# Mutations in a minibinder against YojE

The starting design was a 92-residue minibinder modelled against YojE, a protein from Bacillaceae.

Target sequence: MDYQHLLTEYRKLWNNRQLEESNLLNSEETLKEAIRRELLDENSHPRVRKGKYEKFYTASKRLLASSLKDSDKTSLLEIYVEIMENL

Starting binder sequence: NEFIEYLKEVIEEYKNKKISKKEAIEKLKKMIKLAKKEIKKAEEEGDFEKEEKYEQALLIVIALKLAVKEGEEEISRKESIDFLEAILKVLQ

The two are predicted to dock like this:
Amino acid sequence: MDYQHLLTEYRKLWNNRQLEESNLLNSEETLKEAIRRELLDENSHPRVRKGKYEKFYTASKRLLASSLKDSDKTSLLEIYVEIMENL
Amino acid sequence: NEFIEYLKEVIEEYKNKKISKKEAIEKLKKMIKLAKKEIKKAEEEGDFEKEEKYEQALLIVIALKLAVKEGEEEISRKESIDFLEAILKVLQ
């Protein structure tokens, strides 16, 4: 799995907005942490955070409706599911 | 095919009646099994586009099964219908 490529494609879902990055994380760790933060709604104020299943529903709809290649949609969706299973 | 026929049947059941958590999980387990059969069949036929679409369908059904275990039943029902209909659109 090419995490550097997938991280680039993931950023396109956010109109290429720069994600918070750490020089201590490789592309796999950066992508998985970004998805974890999305699913836990960590960028929202704690009192208004949405649940992880609502976030996953929203994320999967955006991913499937995007112009990304089908193979990249599948790879990203696999990562979303893997993270969901461990939250 | 058998996955699409069952998917449509499950959508209609969700629309027409309340489905218990246990019943929903059993239906989703069957959908997972059928999706895996379609993936294997598409792989054997060399139909990579079909294989990819059924893999997406499989992943969405797996995620829905997880949500049923934790979700509120009323919210999960509406989201379940939306997910299932989205799968149908991916496959058409």
């Amino acid at each position: 799995m090419d995490y550097q490529h997938l991280l680039t494609e993931y950023r396109k879902l956010w109109n290429n907005r720069q994600l918070e990055e750490s020089n201590l994380l490789n592309s796999e760790e950066t992508l998985k942490e970004a998805i974890r933060r999305e699913l836990l709604d960590e960028n929202s104020h704690p009192r208004v955070r949405k649940g992880k299943y609502e976030k996953f529903y929203t994320a999967s709809k955006r991913l499937l409706a995007s112009s990304l290649k089908d193979s990249d949609k599948t790879s990203l969706l696999e990562i979303y599911v893997e993270i969901m299973e461990n939250l | 095919n058998e996955f699409i026929e069952y998917l449509k049947e499950v959508i209609e059941e969700y629309k027409n009646k309340k489905i218990s958590k246990k019943e929903a999980i059993e239906k989703l387990k069957k959908m997972i099994k059928l999706a895996k059969k379609e993936i294997k069949k598409a792989e054997e036929e060399g139909d990579f586009e079909k294989e990819e679409k059924y893999e997406q369908a499989l992943l969405i059904v797996i995620a829905l099964k997880l949500a049923v275990k934790e979700g509120e039943e009323e919210i999960s029902r509406k989201e379940s219908i939306d997910f299932l209909e989205a799968i149908l659109k991916v496959l058409q």

All structures and binding changes described here were computed, and none was checked by experiment.

The binder laid its third helix across a mostly helical surface. At the polar end of the interface, binder E52 rested against target D70 and S71 and hydrogen-bonded to target T74. Binder Q56 also hydrogen-bonded to that threonine, as well as to the backbone of target D70.

The middle was largely hydrophobic. Binder L59 met target L77, E78 and V81, binder I60 met target L64 and L77, and binder A63 sat against target F56. At the far end, binder L66, A67 and E70 gathered around target Y53. From the fourth helix, binder D82 hydrogen-bonded to target Y57, while binder F83 touched target F56 and Y57.

Each trial was made from, and compared with, the best design so far, called the reference.

## Trial 1: A67->F

A67->F was predicted to impair binding. The alanine, on the third helix, had touched target Y53, but the phenylalanine variant could not be placed reliably on the target. The ring may have been hard to accommodate among the surrounding side chains of this particular design. The starting design remained the reference.

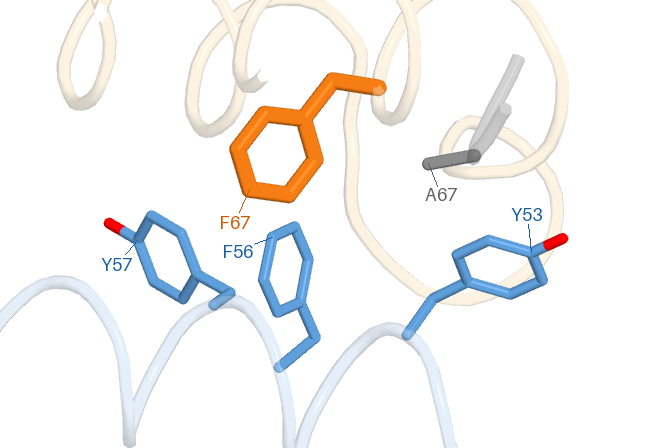
A67->F with target Y53, F56 and Y57, showing the old side chain in gray, the new one in orange and target residues in blue. The close-ups each come from a single predicted structure, whose polar contacts are dashed; the text goes by what most predictions agree on, which may be fewer bonds.

## Trial 2: I60->V

I60->V was predicted to be harmless but offered no advantage, so it was not kept. Isoleucine had reached target L64 and L77, whereas valine, one carbon smaller, only grazed the former. Binder Q56 picked up contact with target L77, which may have offset the loss.

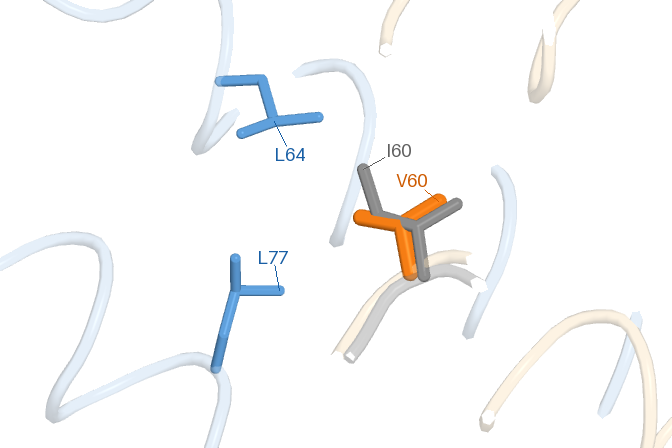
I60->V beside target L64 and L77.

## Trial 3: L59->E and A63->S

Together, L59->E and A63->S were expected to reduce affinity, and both were dropped. The leucine had covered target L77, E78 and V81, and the alanine had met target F56. No dependable complex emerged for the variant. Polar groups are costly to bury against hydrophobic residues, and target E78 might have repelled the glutamate, but neither mutation was tested alone.

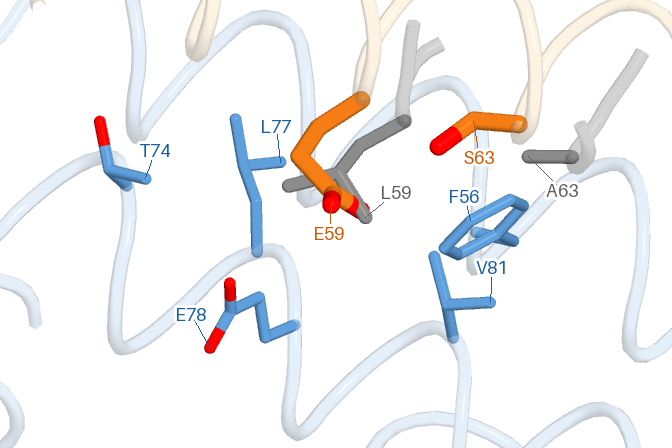
L59->E and A63->S with target F56, T74, L77, E78 and V81.

## Trial 4: Q56->D

The mutation Q56->D was predicted to diminish binding and was set aside. Glutamine had hydrogen-bonded to target T74 and the backbone of target D70, and without it the binder's position became uncertain. Aspartate is shorter, cannot donate hydrogen bonds through its charged side chain, and would bring a negative charge near target D70. Any of these could have contributed.

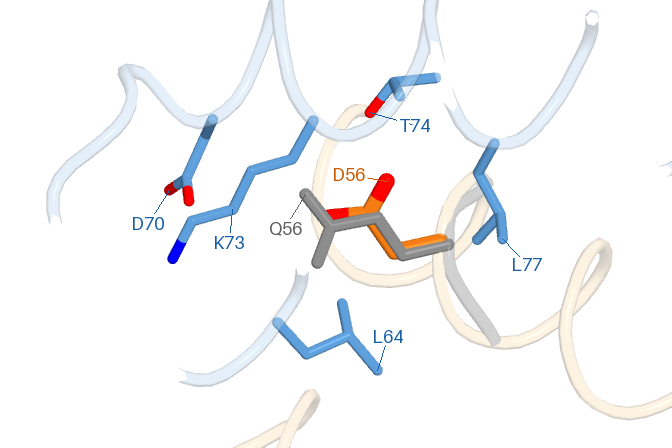
Q56->D, overlaid on the earlier design's pose, with target L64, D70, K73, T74 and L77.

## Trial 5: E55->H

With E55->H, predicted binding stayed about the same, and the reference was unchanged. This third-helix glutamate had only brushed target T74, while histidine settled against it. Fuller contact at what seemed to be the rim of the interface brought no evident benefit.

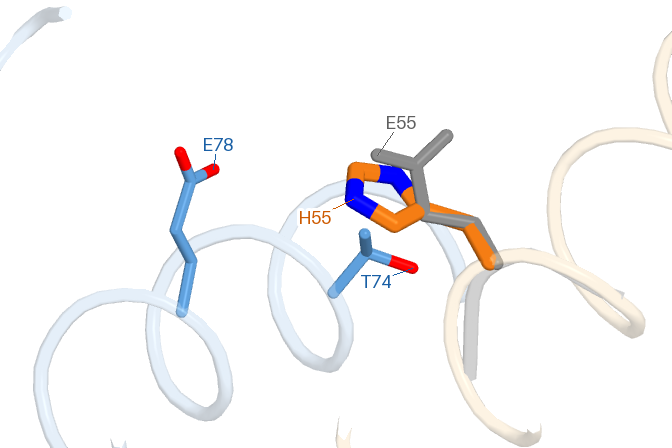
E55->H near target T74 and E78.

## Trial 6: Q56->Y

Q56->Y was predicted to be harmful and was not retained. It removed the amide that had linked the binder to target D70 and T74, and the resulting complex was too uncertain to interpret. Tyrosine can form hydrogen bonds, but its rigid ring probably could not put the hydroxyl where the amide had been.

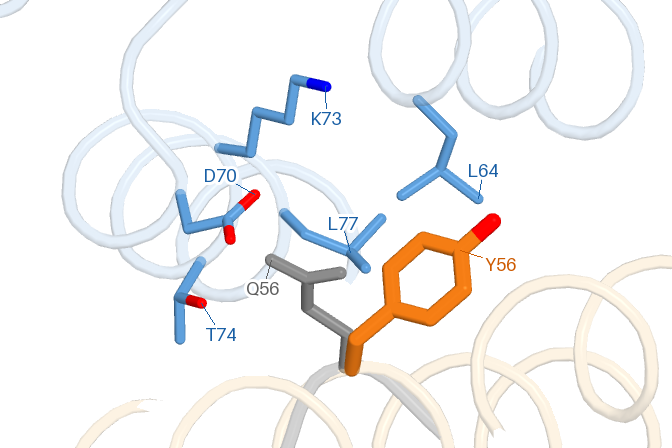
Q56->Y, superimposed on the earlier design's pose, with target L64, D70, K73, T74 and L77.

## Trial 7: I60->L

I60->L was expected to enhance affinity, and this variant became the reference. Both side chains lay against target L64 and L77, so the contacts alone did not explain the gain. Leucine is the same size as isoleucine but branches farther from the backbone and generally favors helices more. It may have fitted more comfortably or steadied the third helix.

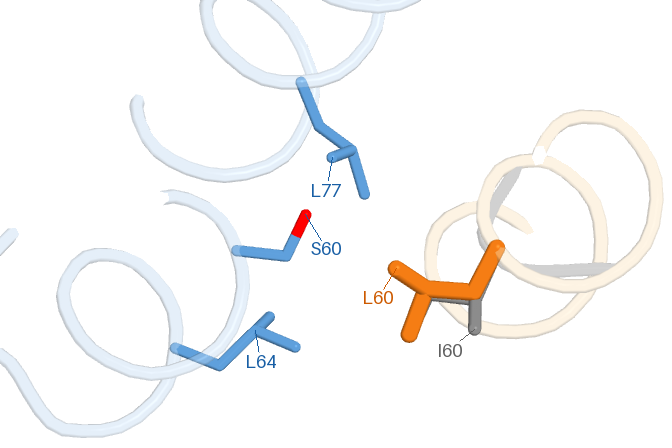
I60->L with target S60, L64 and L77.

## Trial 8: A67->W and F83->I

The pair A67->W and F83->I was predicted to improve binding, and both joined L60 in the new reference. Where alanine had touched only target Y53, tryptophan spread across target Y53, F56 and M84. On the fourth helix, phenylalanine had leaned on target Y57, whereas isoleucine merely skimmed target F56 and Y57.

Neighboring contacts shifted too. Binder L60 traded target L64 for target F56, binder Q56 reached target L64, and binder E49 came near the like-charged target D70. Binder A63 lost target F56, and binder L66 lost target Y53. Aromatic and methionine side chains make good partners for a large ring, and shrinking binder residue 83 may have made room for one, although the trial could not separate the two effects.

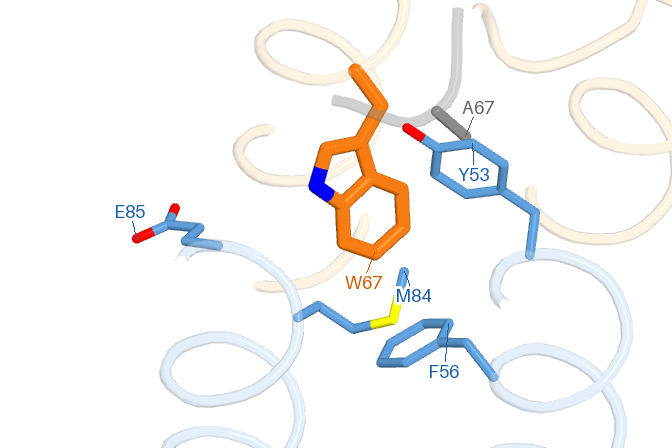
A67->W among target Y53, F56, M84 and E85.

## Trial 9: Q56->D

Made in the new reference, Q56->D was predicted to impair binding severely and was discarded. Here glutamine had lain against target L64, T74 and L77 while keeping its hydrogen bonds to target D70 and T74. The aspartate variant again had no trustworthy bound arrangement. A short, charged side chain probably replaced neither the packing nor the hydrogen bonding.

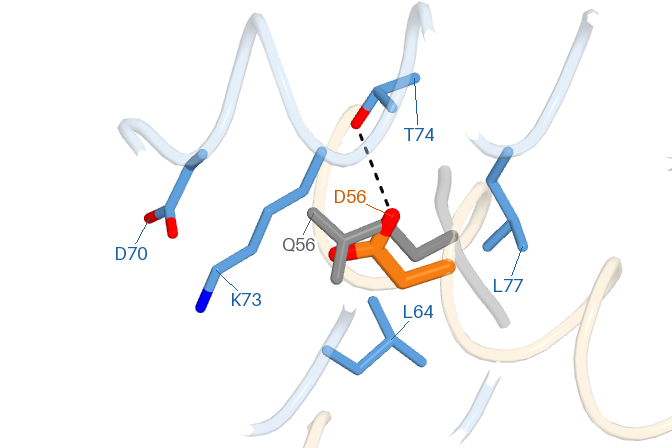
Q56->D with target L64, D70, K73, T74 and L77.

## Trial 10: I75->Y and D82->F

Combining I75->Y with D82->F was expected to reduce affinity greatly, so neither was kept. The isoleucine, in a binder loop, had touched target Y53, and the aspartate, on the fourth helix, had rested on target Y57. The variant's placement was unreliable. The added rings may have crowded these tyrosines, though either mutation could have been responsible.

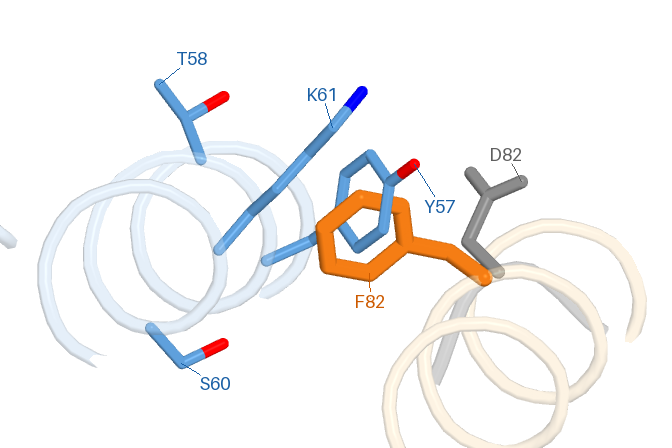
D82->F, overlaid on the earlier design's pose, with target Y57, T58, S60 and K61.

## Trial 11: E52->I

E52->I was predicted to be very harmful, and the reference stood. Isoleucine still touched target D70 and S71 but could not make the glutamate's hydrogen bond to target T74. Farther along, binder L60 switched from target F56 to L64, binder A63 switched from target V81 to F56, and binder W67 gained target Y57. Binder E49 also no longer sat close to target D70. Any relief from that repulsion was apparently outweighed, plausibly by the missing hydrogen bond.

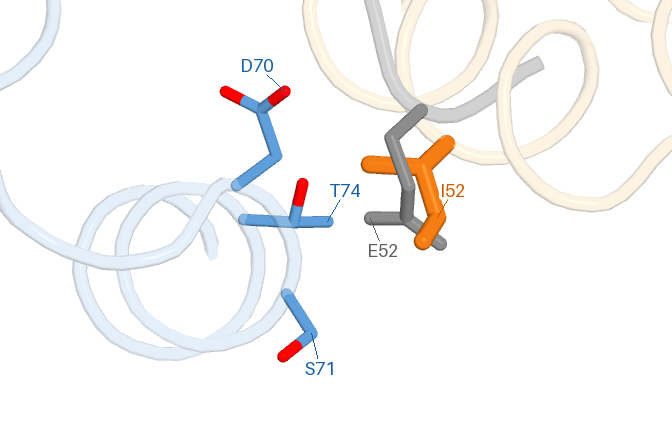
E52->I beside target D70, S71 and T74.

## Trial 12: E73->I

The loop mutation E73->I was predicted to diminish binding sharply and was left behind. Glutamate had rested against target K52 and shared a backbone hydrogen bond with target Y53, while isoleucine kept no lasting contact with the target. An acidic side chain suits a neighboring lysine, and the loss of even the backbone bond suggested that the loop had shifted.

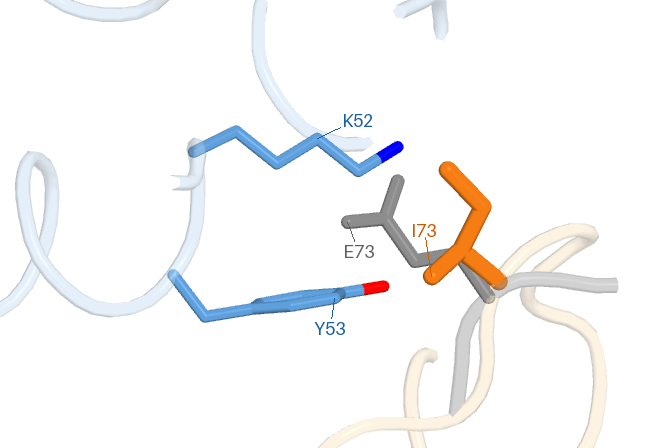
E73->I with target K52 and Y53.

## Trial 13: Q56->N

Q56->N was expected to reduce affinity substantially and was not adopted. Asparagine kept the neutral amide with which glutamine had bonded to target D70 and T74, yet no reliable complex was obtained. Since the two differ by a single methylene group, reach probably mattered here, and charge alone was unlikely to explain the aspartate results.

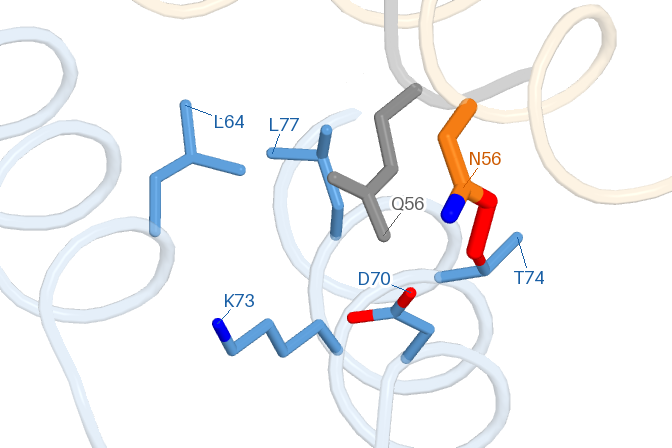
Q56->N among target L64, D70, K73, T74 and L77.

## Trial 14: L59->R

L59->R was predicted to impair binding strongly, so leucine stayed. It had contacted both L77 and E78 on the target. Arginine lay against target E78 and formed a salt bridge with it, but gave up target L77. The charge pair, which has to compete with water, seemed a poor exchange for hydrophobic packing.

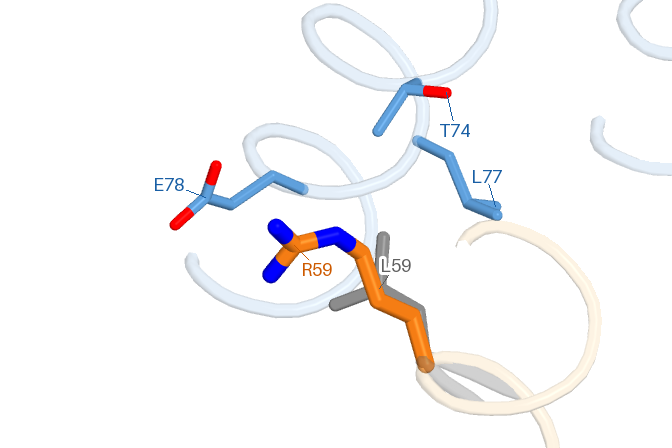
L59->R with target T74, L77 and E78.

## Trial 15: E74->P

E74->P was predicted to be highly harmful and was rejected. This loop glutamate had made only glancing contact with target Y53, and proline made no persistent contact. So small a difference did not explain the result. Proline restricts the backbone and lacks an amide hydrogen, so it may have distorted the loop carrying binder E73 and I75.

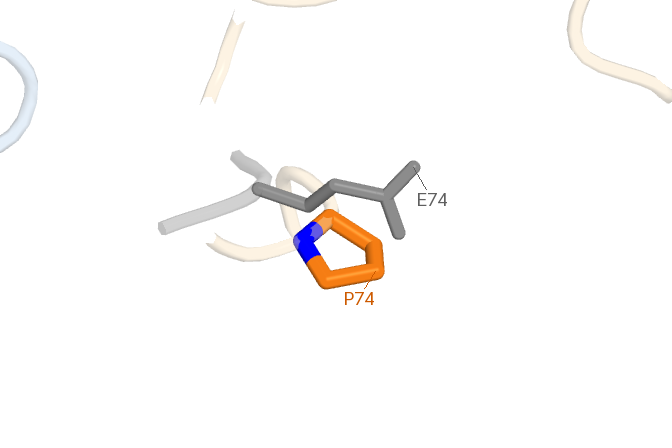
E74->P, with the old binder overlaid on the new pose and no target residue near enough to draw.

## Trial 16: Q56->D and L59->N

The double mutation Q56->D and L59->N was expected to reduce affinity steeply, leaving the reference in place. It removed both the glutamine bonded to target D70 and T74 and the leucine lying on target L77 and E78, and the variant could not be positioned with confidence. Q56->D alone had already caused a large predicted loss, so the contribution of L59->N remained unknown.

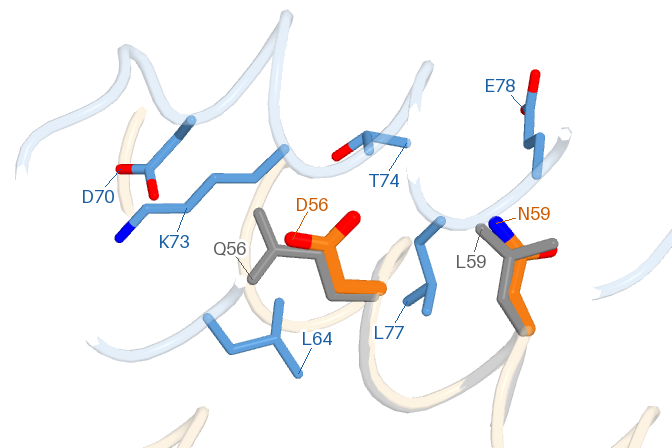
Q56->D and L59->N, superimposed on the earlier design's pose, with target L64, D70, K73, T74, L77 and E78.

## Trial 17: E52->V

E52->V was predicted to diminish binding greatly and was not carried forward. Valine kept contact with target D70 but lost target S71 and the hydrogen bond to target T74. Contacts elsewhere rearranged just as they had with isoleucine. Both results suggested that a branched hydrocarbon could not stand in for glutamate on this polar patch.

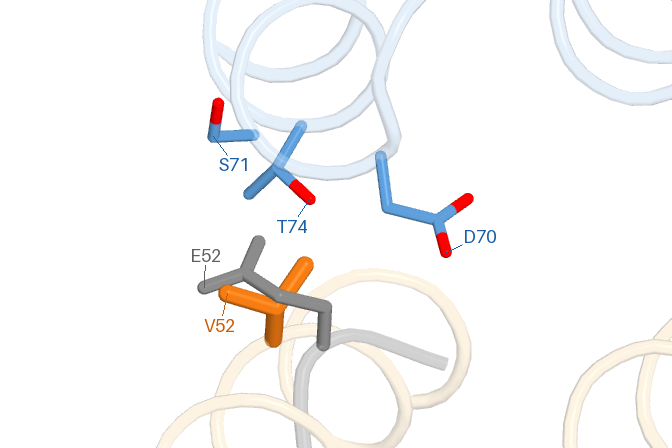
E52->V near target D70, S71 and T74.

## Trial 18: W67->F

W67->F was predicted to boost binding greatly, and the variant became the reference. Phenylalanine retained the tryptophan's contacts with target Y53, F56 and M84, and binder A63 regained target F56. The smaller ring may have let the helix sit more snugly.

The same residue had been predicted to be harmful in trial 1, where it replaced alanine in a binder carrying I60 and F83. Its value therefore seemed to depend on binder L60, I83 or both.

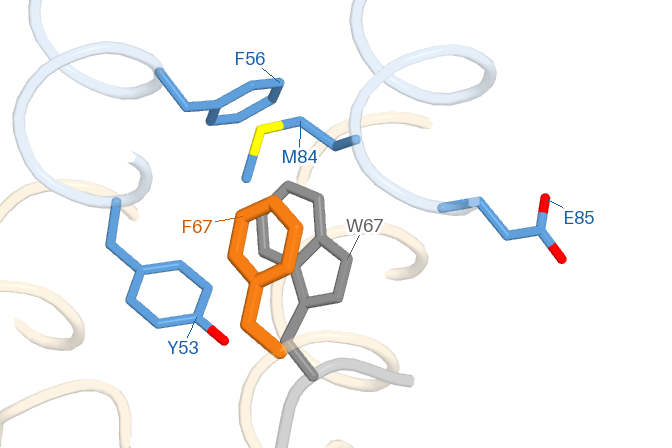
W67->F with target Y53, F56, M84 and E85.

## Trial 19: E74->R

E74->R was expected to leave affinity essentially unchanged and was not kept. Like glutamate, arginine only grazed target Y53, although binder I83 gained contact with target F56. Tolerance of a charge reversal supported the idea that proline had acted through the loop's backbone.

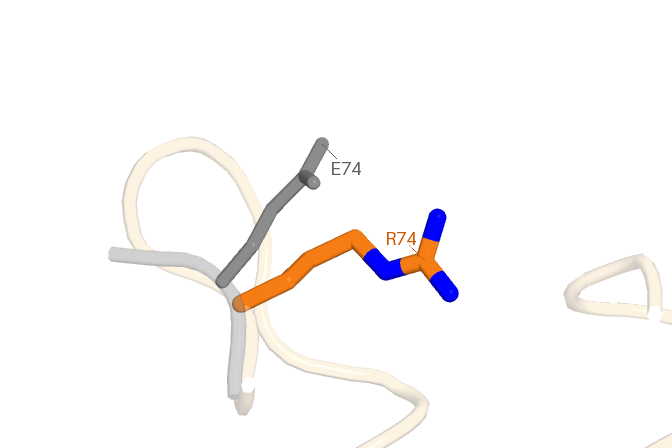
E74->R, with no target residue close enough to be shown.

## The final design

The best design overall came from trial 18. It differed from the start by I60->L, A67->F and F83->I, and was predicted to bind far better, with a confidently modelled interface.

Final binder sequence: NEFIEYLKEVIEEYKNKKISKKEAIEKLKKMIKLAKKEIKKAEEEGDFEKEEKYEQALLLVIALKLFVKEGEEEISRKESIDILEAILKVLQ

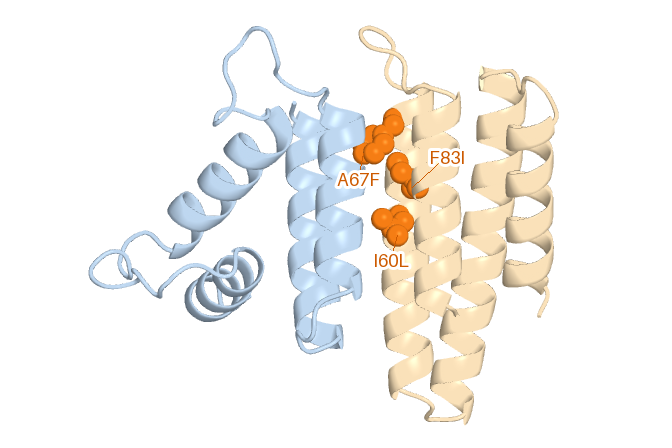
The final complex, with the target in pale blue, the binder in pale orange and side chains that differ from the start as orange spheres.

## What YojE wanted from a binder

At the polar patch formed by target D70, S71 and T74, the predictions favored long, hydrogen-bonding side chains, namely binder E52 and Q56. Isoleucine or valine at the first position, and aspartate, asparagine or tyrosine at the second, were all predicted to impair binding.

In the middle, they favored leucines at binder positions 59 and 60 against target L77, with the small binder A63 retained beside target F56 and V81. Trading the packing of binder L59 for a salt bridge was disfavored. Against target Y53, F56 and M84, the preferred residue was phenylalanine at binder position 67, in the company of binder L60 and I83 rather than as a lone change.

Around target K52, Y53 and Y57, the predictions favored keeping binder E73, avoiding proline at binder position 74, and not placing aromatic rings at binder positions 75 and 82 together. Binder positions 55 and 74 offered some freedom, accepting histidine and arginine respectively with little change in predicted binding.